# Changes to a minibinder against an ASCH domain-containing protein

The target, an ASCH domain-containing protein from the Patescibacteria group: MTKTHTVSIREVDRKFFKAIKDGTKITETRAATEKYRAIKEGDILDFVCGKDHVQKKVVGVKLFRTVEEMAGELGIKQIMPFVNSLEEMKQIYYSFPNYKEKIEEFGLVVFELE

The starting minibinder, 76 residues long: NEDDDDEDDPNGDDSPEARVKWAIRAAVIREMRERGYSEAAIERLRARFKRRRPGADAASARRFLREMRRFARSLQ

Folding the sequences together gives this model.
Amino acid sequence: MTKTHTVSIREVDRKFFKAIKDGTKITETRAATEKYRAIKEGDILDFVCGKDHVQKKVVGVKLFRTVEEMAGELGIKQIMPFVNSLEEMKQIYYSFPNYKEKIEEFGLVVFELE
Amino acid sequence: NEDDDDEDDPNGDDSPEARVKWAIRAAVIREMRERGYSEAAIERLRARFKRRRPGADAASARRFLREMRRFARSLQ
Repeated sequence: MTKTHTVSIREVDRKFFKAIKDGTKITETRAATEKYRAIKEGDILDFVCGKDHVQKKVVGVKLFRTVEEMAGELGIKQIMPFVNSLEEMKQIYYSFPNYKEKIEEFGLVVFELE
Repeated sequence: NEDDDDEDDPNGDDSPEARVKWAIRAAVIREMRERGYSEAAIERLRARFKRRRPGADAASARRFLREMRRFARSLQ
């Protein structure tokens, strides 16, 4: 049974929301907590930024232990099109509340989007 | 799960108490992995302390750390 999951994007990250909406950003990464580990290929992600929504189908799911592992496998540009270094990418992830600790505990999940 | 739906959202709990909890939990789980605990044991620790939260002060943090370490040792 296909499920739809709400995925919030902060207003300050609206450029990433827009990139998802126009199809230039084809992946989404979250700490692999219980909520996000429950998301399966075939499910729908409802990305929400302010009042705006866009839905994308999950066509792949990948797990990683660290930001370094993920970036090495997928490449920084595929993950964050506007970002040019691993350090900048880590700074963005660590700006979410407690995300350094959450990533350490849970690792990362990457959703490939259609 | 009334507390899980916002855990990883940008509007998640950024209080000093949450910061202390996540820092301590990360440290204890890292120790458990280094010592070879199973992922099942780590899950039991996570469940035991899911709804527990220290105060932000040093004394409360040390008590929480001791409590969590004591429980982790019981899972060995």

The site combined a helical stretch of the target, bearing E101, K102, E104, E105 and F106, with a neighboring patch that included R10, R30, T33, Y36, P97 and N98. The binder's second and third helices met the largely acidic stretch, while its first helix and the following loop lay across the patch.

All structures and binding outcomes here were computed, not measured. Each mutant was made from, and compared with, the working design, meaning the best one so far.

## A to K at position 18, A to V at position 26

This mutant, with two changes in the second helix, was predicted to diminish binding. Binder A18 had grazed target N98, and A26 had rested against target E101. The mutant could not be placed reliably on the target. The branched valine may have crowded E101, but the lysine could equally have been responsible.

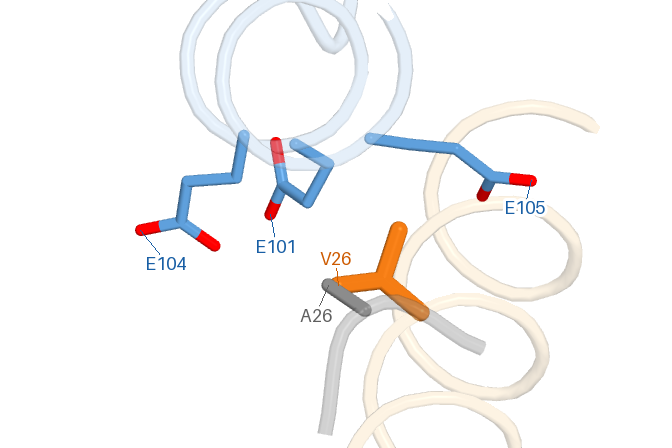
A to V at position 26 near target E101, E104 and E105, with the old side chain gray, the new one orange and target residues blue. The close-ups each come from a single predicted structure, whose polar contacts are dashed; the discussion ignores those that don't recur across predictions.

## R to F at position 33

Phenylalanine at this second-helix position left the score essentially unchanged. Binder R33 had hydrogen-bonded to the backbone of target E105. The ring, which has no equivalent donor, made no lasting contact, so that bond appeared dispensable in the starting design. The arginine stayed.

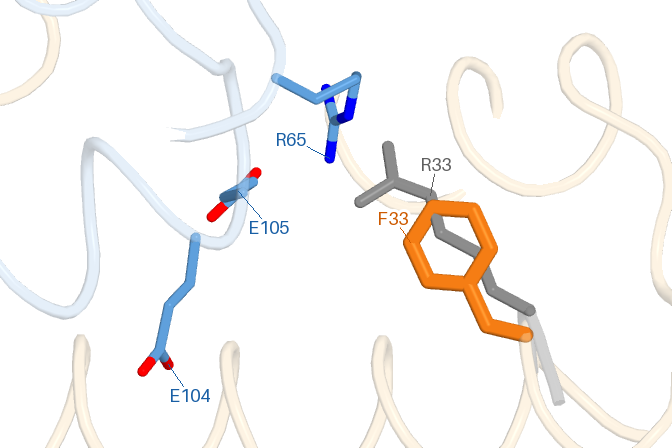
R to F at position 33, with target R65, E104 and E105.

## P to E at position 10, A to I at position 18

Together these changes were computed to be unfavorable. The binder's loop proline had lain against target R10, and its helical A18 had skimmed target N98. Although glutamate might seem a natural partner for arginine, no dependable binding arrangement emerged, and the two effects could not be separated.

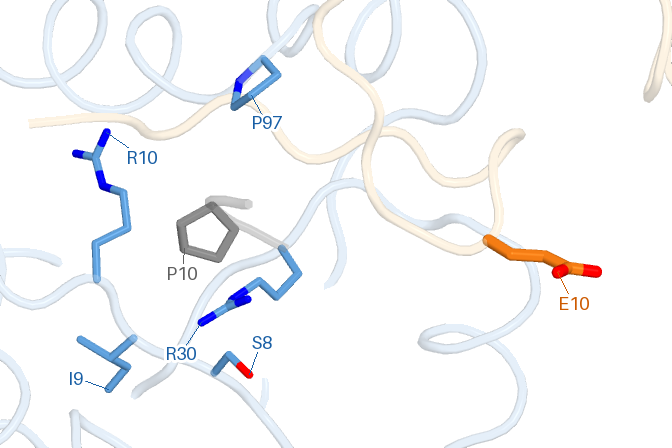
P to E at position 10, overlaid on the earlier pose, with target R10, R30 and P97.

## D to K at position 8, D to K at position 13

The double lysine mutant was inferior by the score. Binder D8, in the first helix, had hydrogen-bonded to target T33 and leaned on T33 and Y36, while D13 in the loop had made a backbone hydrogen bond with target N98. The mutant's placement was uncertain. Reversing two charges may have suited this partly basic patch poorly.

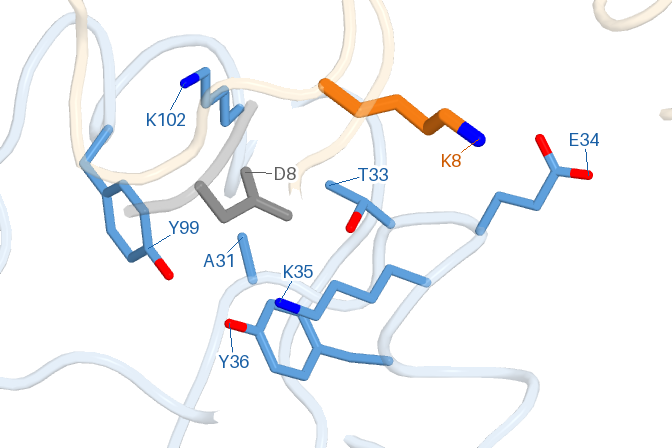
D to K at position 8, overlaid on the earlier pose, with target T33, K35 and Y36.

## W to F at position 22, R to Y at position 30

Predicted binding diminished with these two second-helix changes. Binder W22 had nestled against target N98, K102 and F106, and binder R30 had formed a salt bridge with target E104. The mutant lacked a convincing pose. A smaller ring may have covered less of the tryptophan's site, though the tyrosine's part remained unknown.

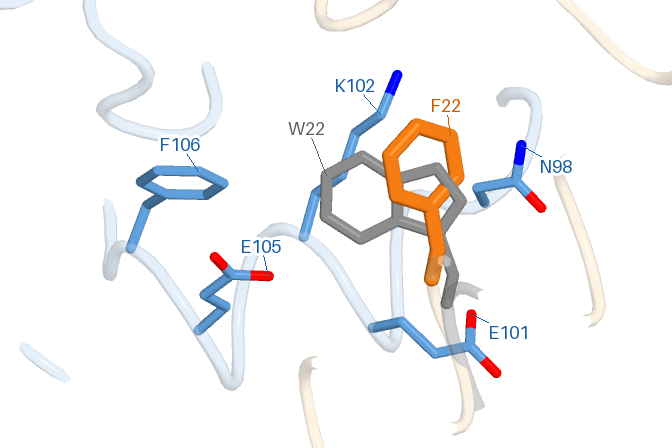
W to F at position 22, with target N98, K102 and F106.

## G to R at position 12, A to G at position 26

This pair was computed to be unfavorable. Binder G12, in the loop, had only brushed target P97, whereas helical A26 had sat against target E101. No clear pose was found. Removing a glycine can restrict a loop and adding one can loosen a helix, so either change could have disturbed the binder's shape.

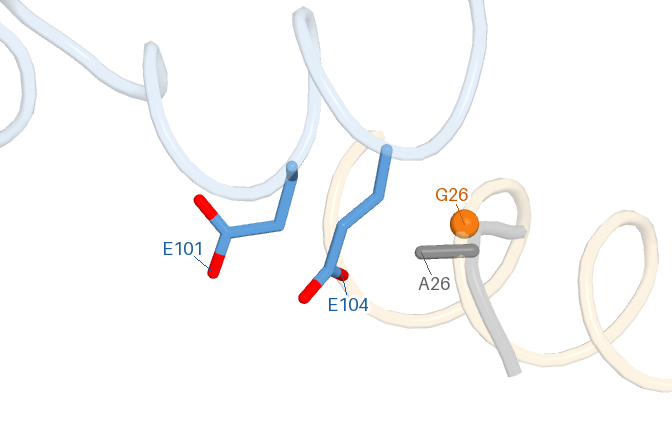
A to G at position 26, with target E101 and E104.

## E to Q at position 7, R to L at position 19

By the score, this mutant was inferior. Binder E7, in the first helix, had a backbone hydrogen bond with target K102, and R19, in the second, had scarcely reached target N98. The mutant's position on the target was unresolved, which these modest contacts did little to explain.

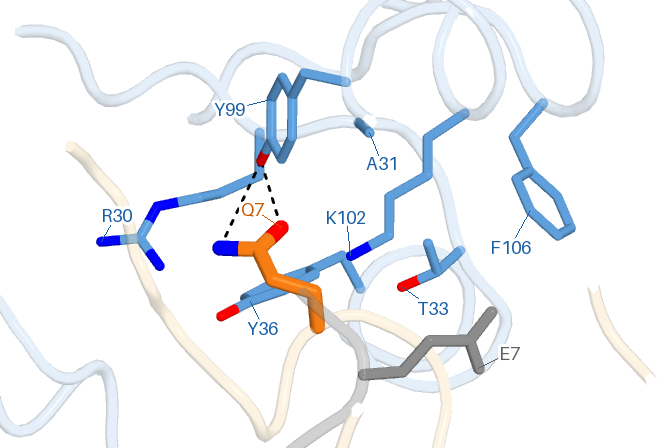
E to Q at position 7, with target T33, Y36 and K102.

## D to E at position 5, R to L at position 25

The two changes were predicted to diminish binding. Binder D5, in the first helix, had been at the fringe of target K35, while R25, in the second, had formed a salt bridge with target E105. No trustworthy pose remained. Leucine cannot pair with a carboxylate, making it the likelier cause, although it was not tested alone.

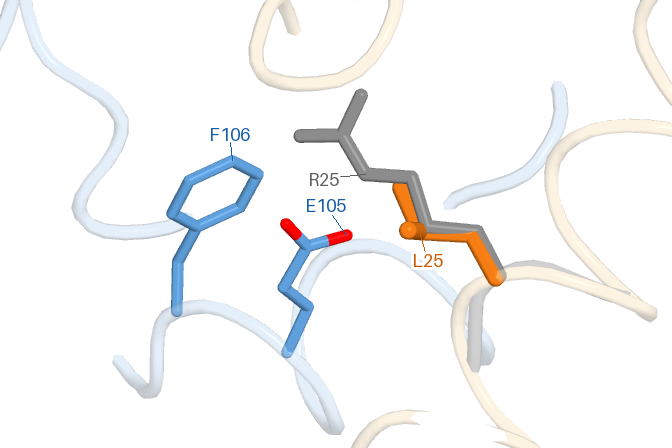
R to L at position 25, overlaid on the earlier pose, with target E105 and F106.

## P to R at position 10, D to N at position 14

These loop changes were predicted to boost binding greatly, and the mutant became the working design. Where the proline had met only target R10, the new arginine lay against target R10, R30 and F96, formed a salt bridge with E28 and hydrogen-bonded to Y99. Reaching the acid may have offset the positive charge of target R30 nearby.

Binder N14 touched target P97 more lightly than the aspartate had. Elsewhere, binder D9 settled against target Y36 and Y99, while E7 lost its backbone bond with target K102 and D8 its packing against target T33. The contacts pointed to the arginine, but this pair could not establish its share.

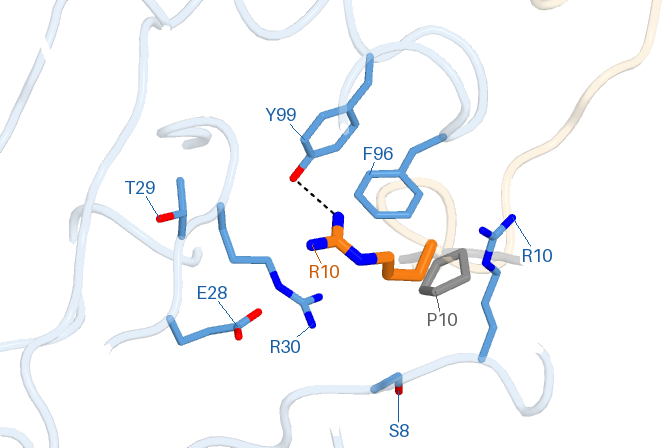
P to R at position 10, with target R10, E28, R30, F96 and Y99.

## K to R at position 50

Arginine at this loop position was inferior by the score. Binder K50 had just reached target E34, and its replacement held no consistent contact despite keeping the charge. So slight a loss did not clearly explain the result.

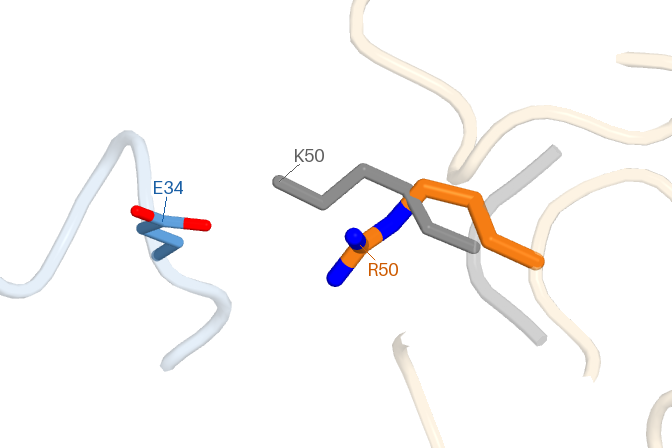
K to R at position 50, with target E34.

## A to S at position 26

Serine here was computed to be unfavorable. It kept the alanine's packing against target E101 and added a hydrogen bond to target E104. Perhaps that bond did not repay the cost of taking a hydroxyl out of water, or serine supported the second helix less well. Both readings were compatible with the earlier valine and glycine mutants, since those residues also favor helices less than alanine does.

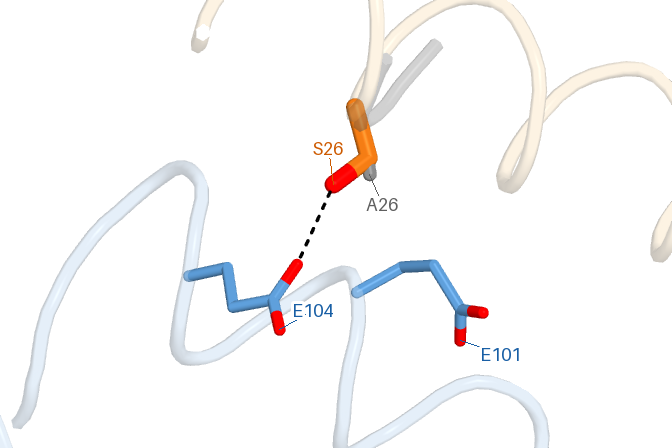
A to S at position 26, with target E101 and E104.

## R to N at position 10, A to S at position 23

Predicted binding diminished sharply for this mutant, which had no reliable pose. The binder's loop arginine had reached target E28, F96 and Y99, whereas A23, in the second helix, had only grazed target E101. A short, neutral asparagine probably could not replace that network, though the serine may have contributed.

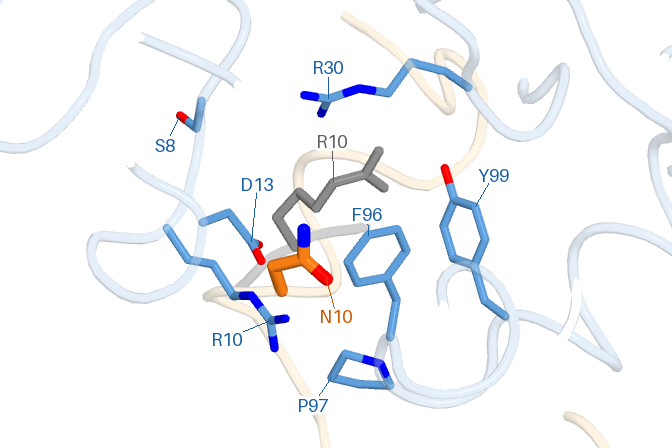
R to N at position 10, overlaid on the earlier pose, with target R10, R30, F96 and Y99.

## R to Q at position 46

Glutamine at this third-helix position was superior by the score and entered the working design. Binder R46 had made a salt bridge and a backbone hydrogen bond with target E105, and had leaned on F106. Q46 showed just a hydrogen bond to E105. The contacts alone did not explain the gain, but a neutral donor may have eased charge crowding among the binder's arginines around E105.

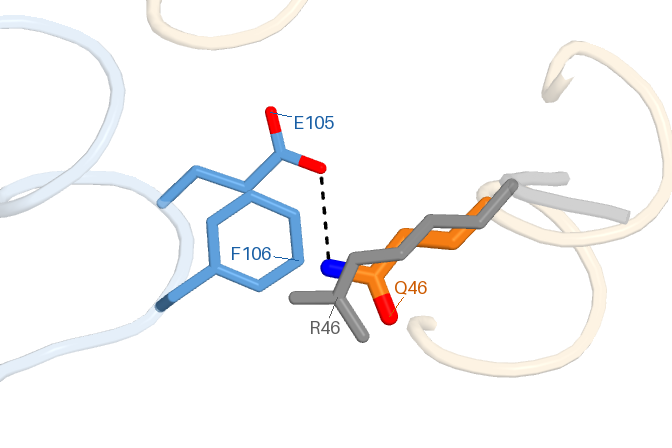
R to Q at position 46, with target E105 and F106.

## R to V at position 30, L to V at position 45

The two valines were predicted to boost binding, and both were carried forward. In the second helix, binder V30 replaced a salt bridge to target E104 with packing against the same residue. Position 45, in the third helix, had no persistent target contact before or after. Meanwhile, binder R10 traded its hydrogen bond with target Y99 for one with the backbone of T29. A compact side chain may have fitted E104 well, or V45 may have acted through the binder's fold.

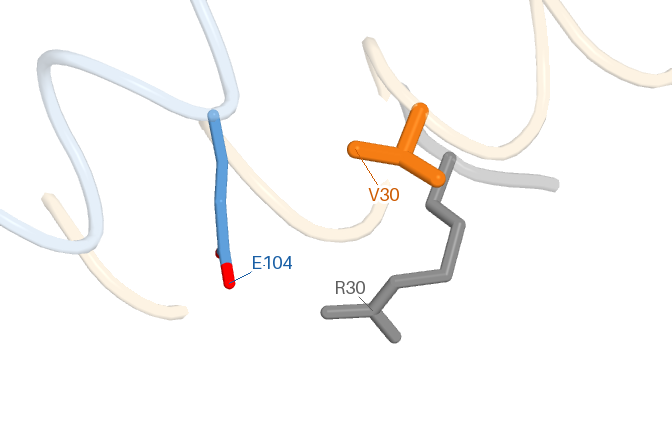
R to V at position 30, with target E104.

## R to E at position 10, D to L at position 13

This pair of loop changes was computed to be highly unfavorable. Binder R10 had engaged target E28, T29 and F96, and D13 had held its backbone bond with target N98. The mutant could not be positioned with confidence. Glutamate would bring a like charge toward E28, a plausible problem in the earlier E10 mutant too, although both carried a second change.

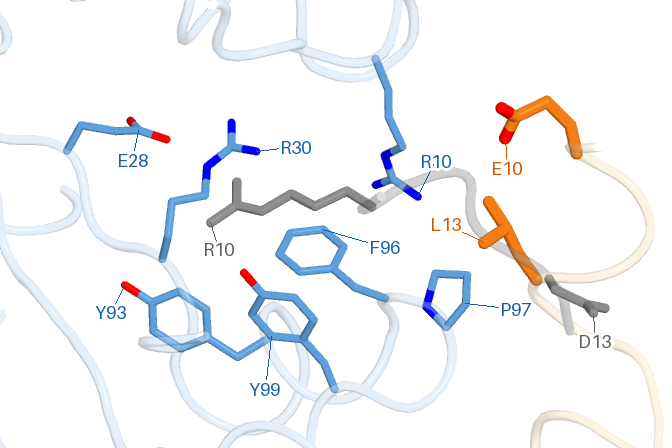
R to E at position 10 and D to L at position 13, overlaid on the earlier pose, with target R10, E28, R30 and F96.

## E to N at position 7, A to H at position 18

The mutant was far inferior by the score. Binder E7, in the first helix, had by now rested on target T33 with a backbone hydrogen bond, close to the similarly charged E34. A18, in the second helix, still only skimmed target N98. Any relief from removing the acid went unseen, as no firm pose resulted. Histidine, like lysine and isoleucine before it, may have been too bulky at position 18, but none was tested alone.

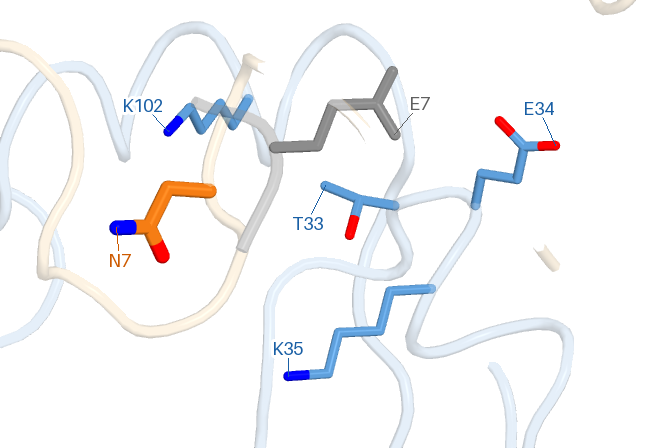
E to N at position 7, overlaid on the earlier pose, with target T33, E34 and K35.

## R to Q at position 33

Glutamine here was predicted to diminish binding severely. In the working design, binder R33 hydrogen-bonded from the second helix to the backbones of both target E104 and E105, despite the nearby positive charge of target R65. The mutant had no credible pose, suggesting that the shorter amide could not take over those bonds.

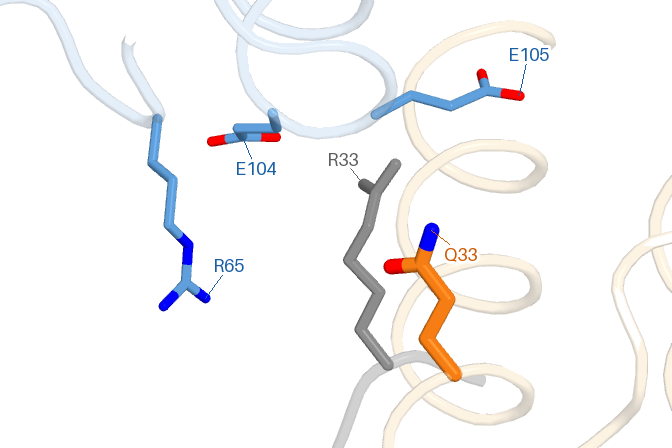
R to Q at position 33, with target R65, E104 and E105.

## R to M at position 33

Methionine was computed to be strongly unfavorable. The arginine's backbone bonds disappeared and the binder adopted a different pose, with M33 merely brushing target E34 and R37, and binder D9 packing against and hydrogen-bonding to target Y36. Since phenylalanine had been tolerated in the starting design, R33 seemed to have gained importance as the surrounding interface changed.

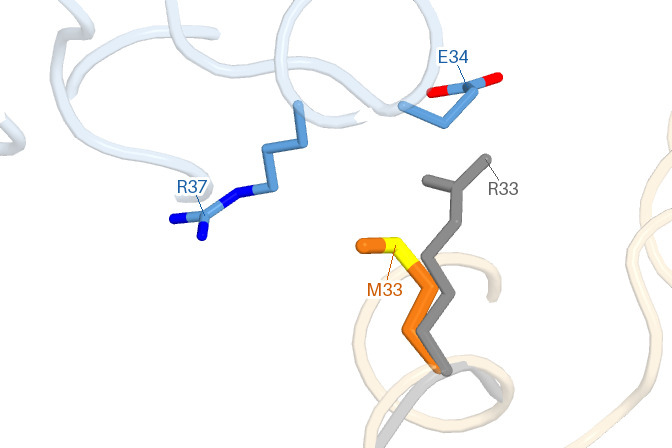
R to M at position 33, with the old binder overlaid on the new pose, near target E34 and R37.

## The final design and what the target wants

The best design overall: NEDDDDEDDRNGDNSPEARVKWAIRAAVIVEMRERGYSEAAIERVQARFKRRRPGADAASARRFLREMRRFARSLQ

It carried R10, N14, V30, V45 and Q46. It was far superior to the start by the score, and its interface was predicted with confidence.

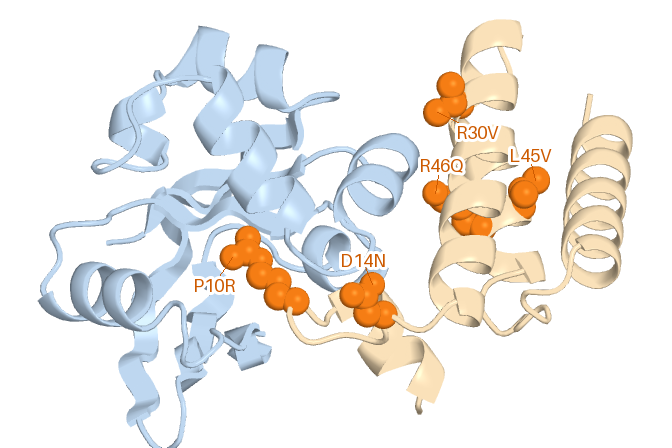
The final complex, with the target pale blue, the binder pale orange and side chains that differ from the start as orange spheres.

The predictions favored two arginines on the binder. R10, introduced alongside N14, paired with target E28, bonded to the T29 backbone and lay against F96. R33 offered hydrogen-bond donors to the backbone of target E104 and E105.

Along the target's helical stretch, the favored binder had a large aromatic, W22, against N98, E101, K102 and F106, and a small alanine at position 26 against E101. Target E105 was met by charged R25, nonpolar I29 and neutral Q46, which also touched F106 in the final model. Binder V30 rested on target E104. At the edges, binder D8 paired with target K35 and binder K50 with target E34.

The predictions argued against serine at position 26, arginine at 50, and glutamine or methionine at 33. With less certainty, because the changes came in pairs, they also disfavored short or acidic residues at 10, bulk at 18, replacing W22 or R25, and lysines at 8 and 13. Not every target acid needed a basic partner, since designs that gave up salt bridges at binder positions 46 and 30 were predicted to bind better.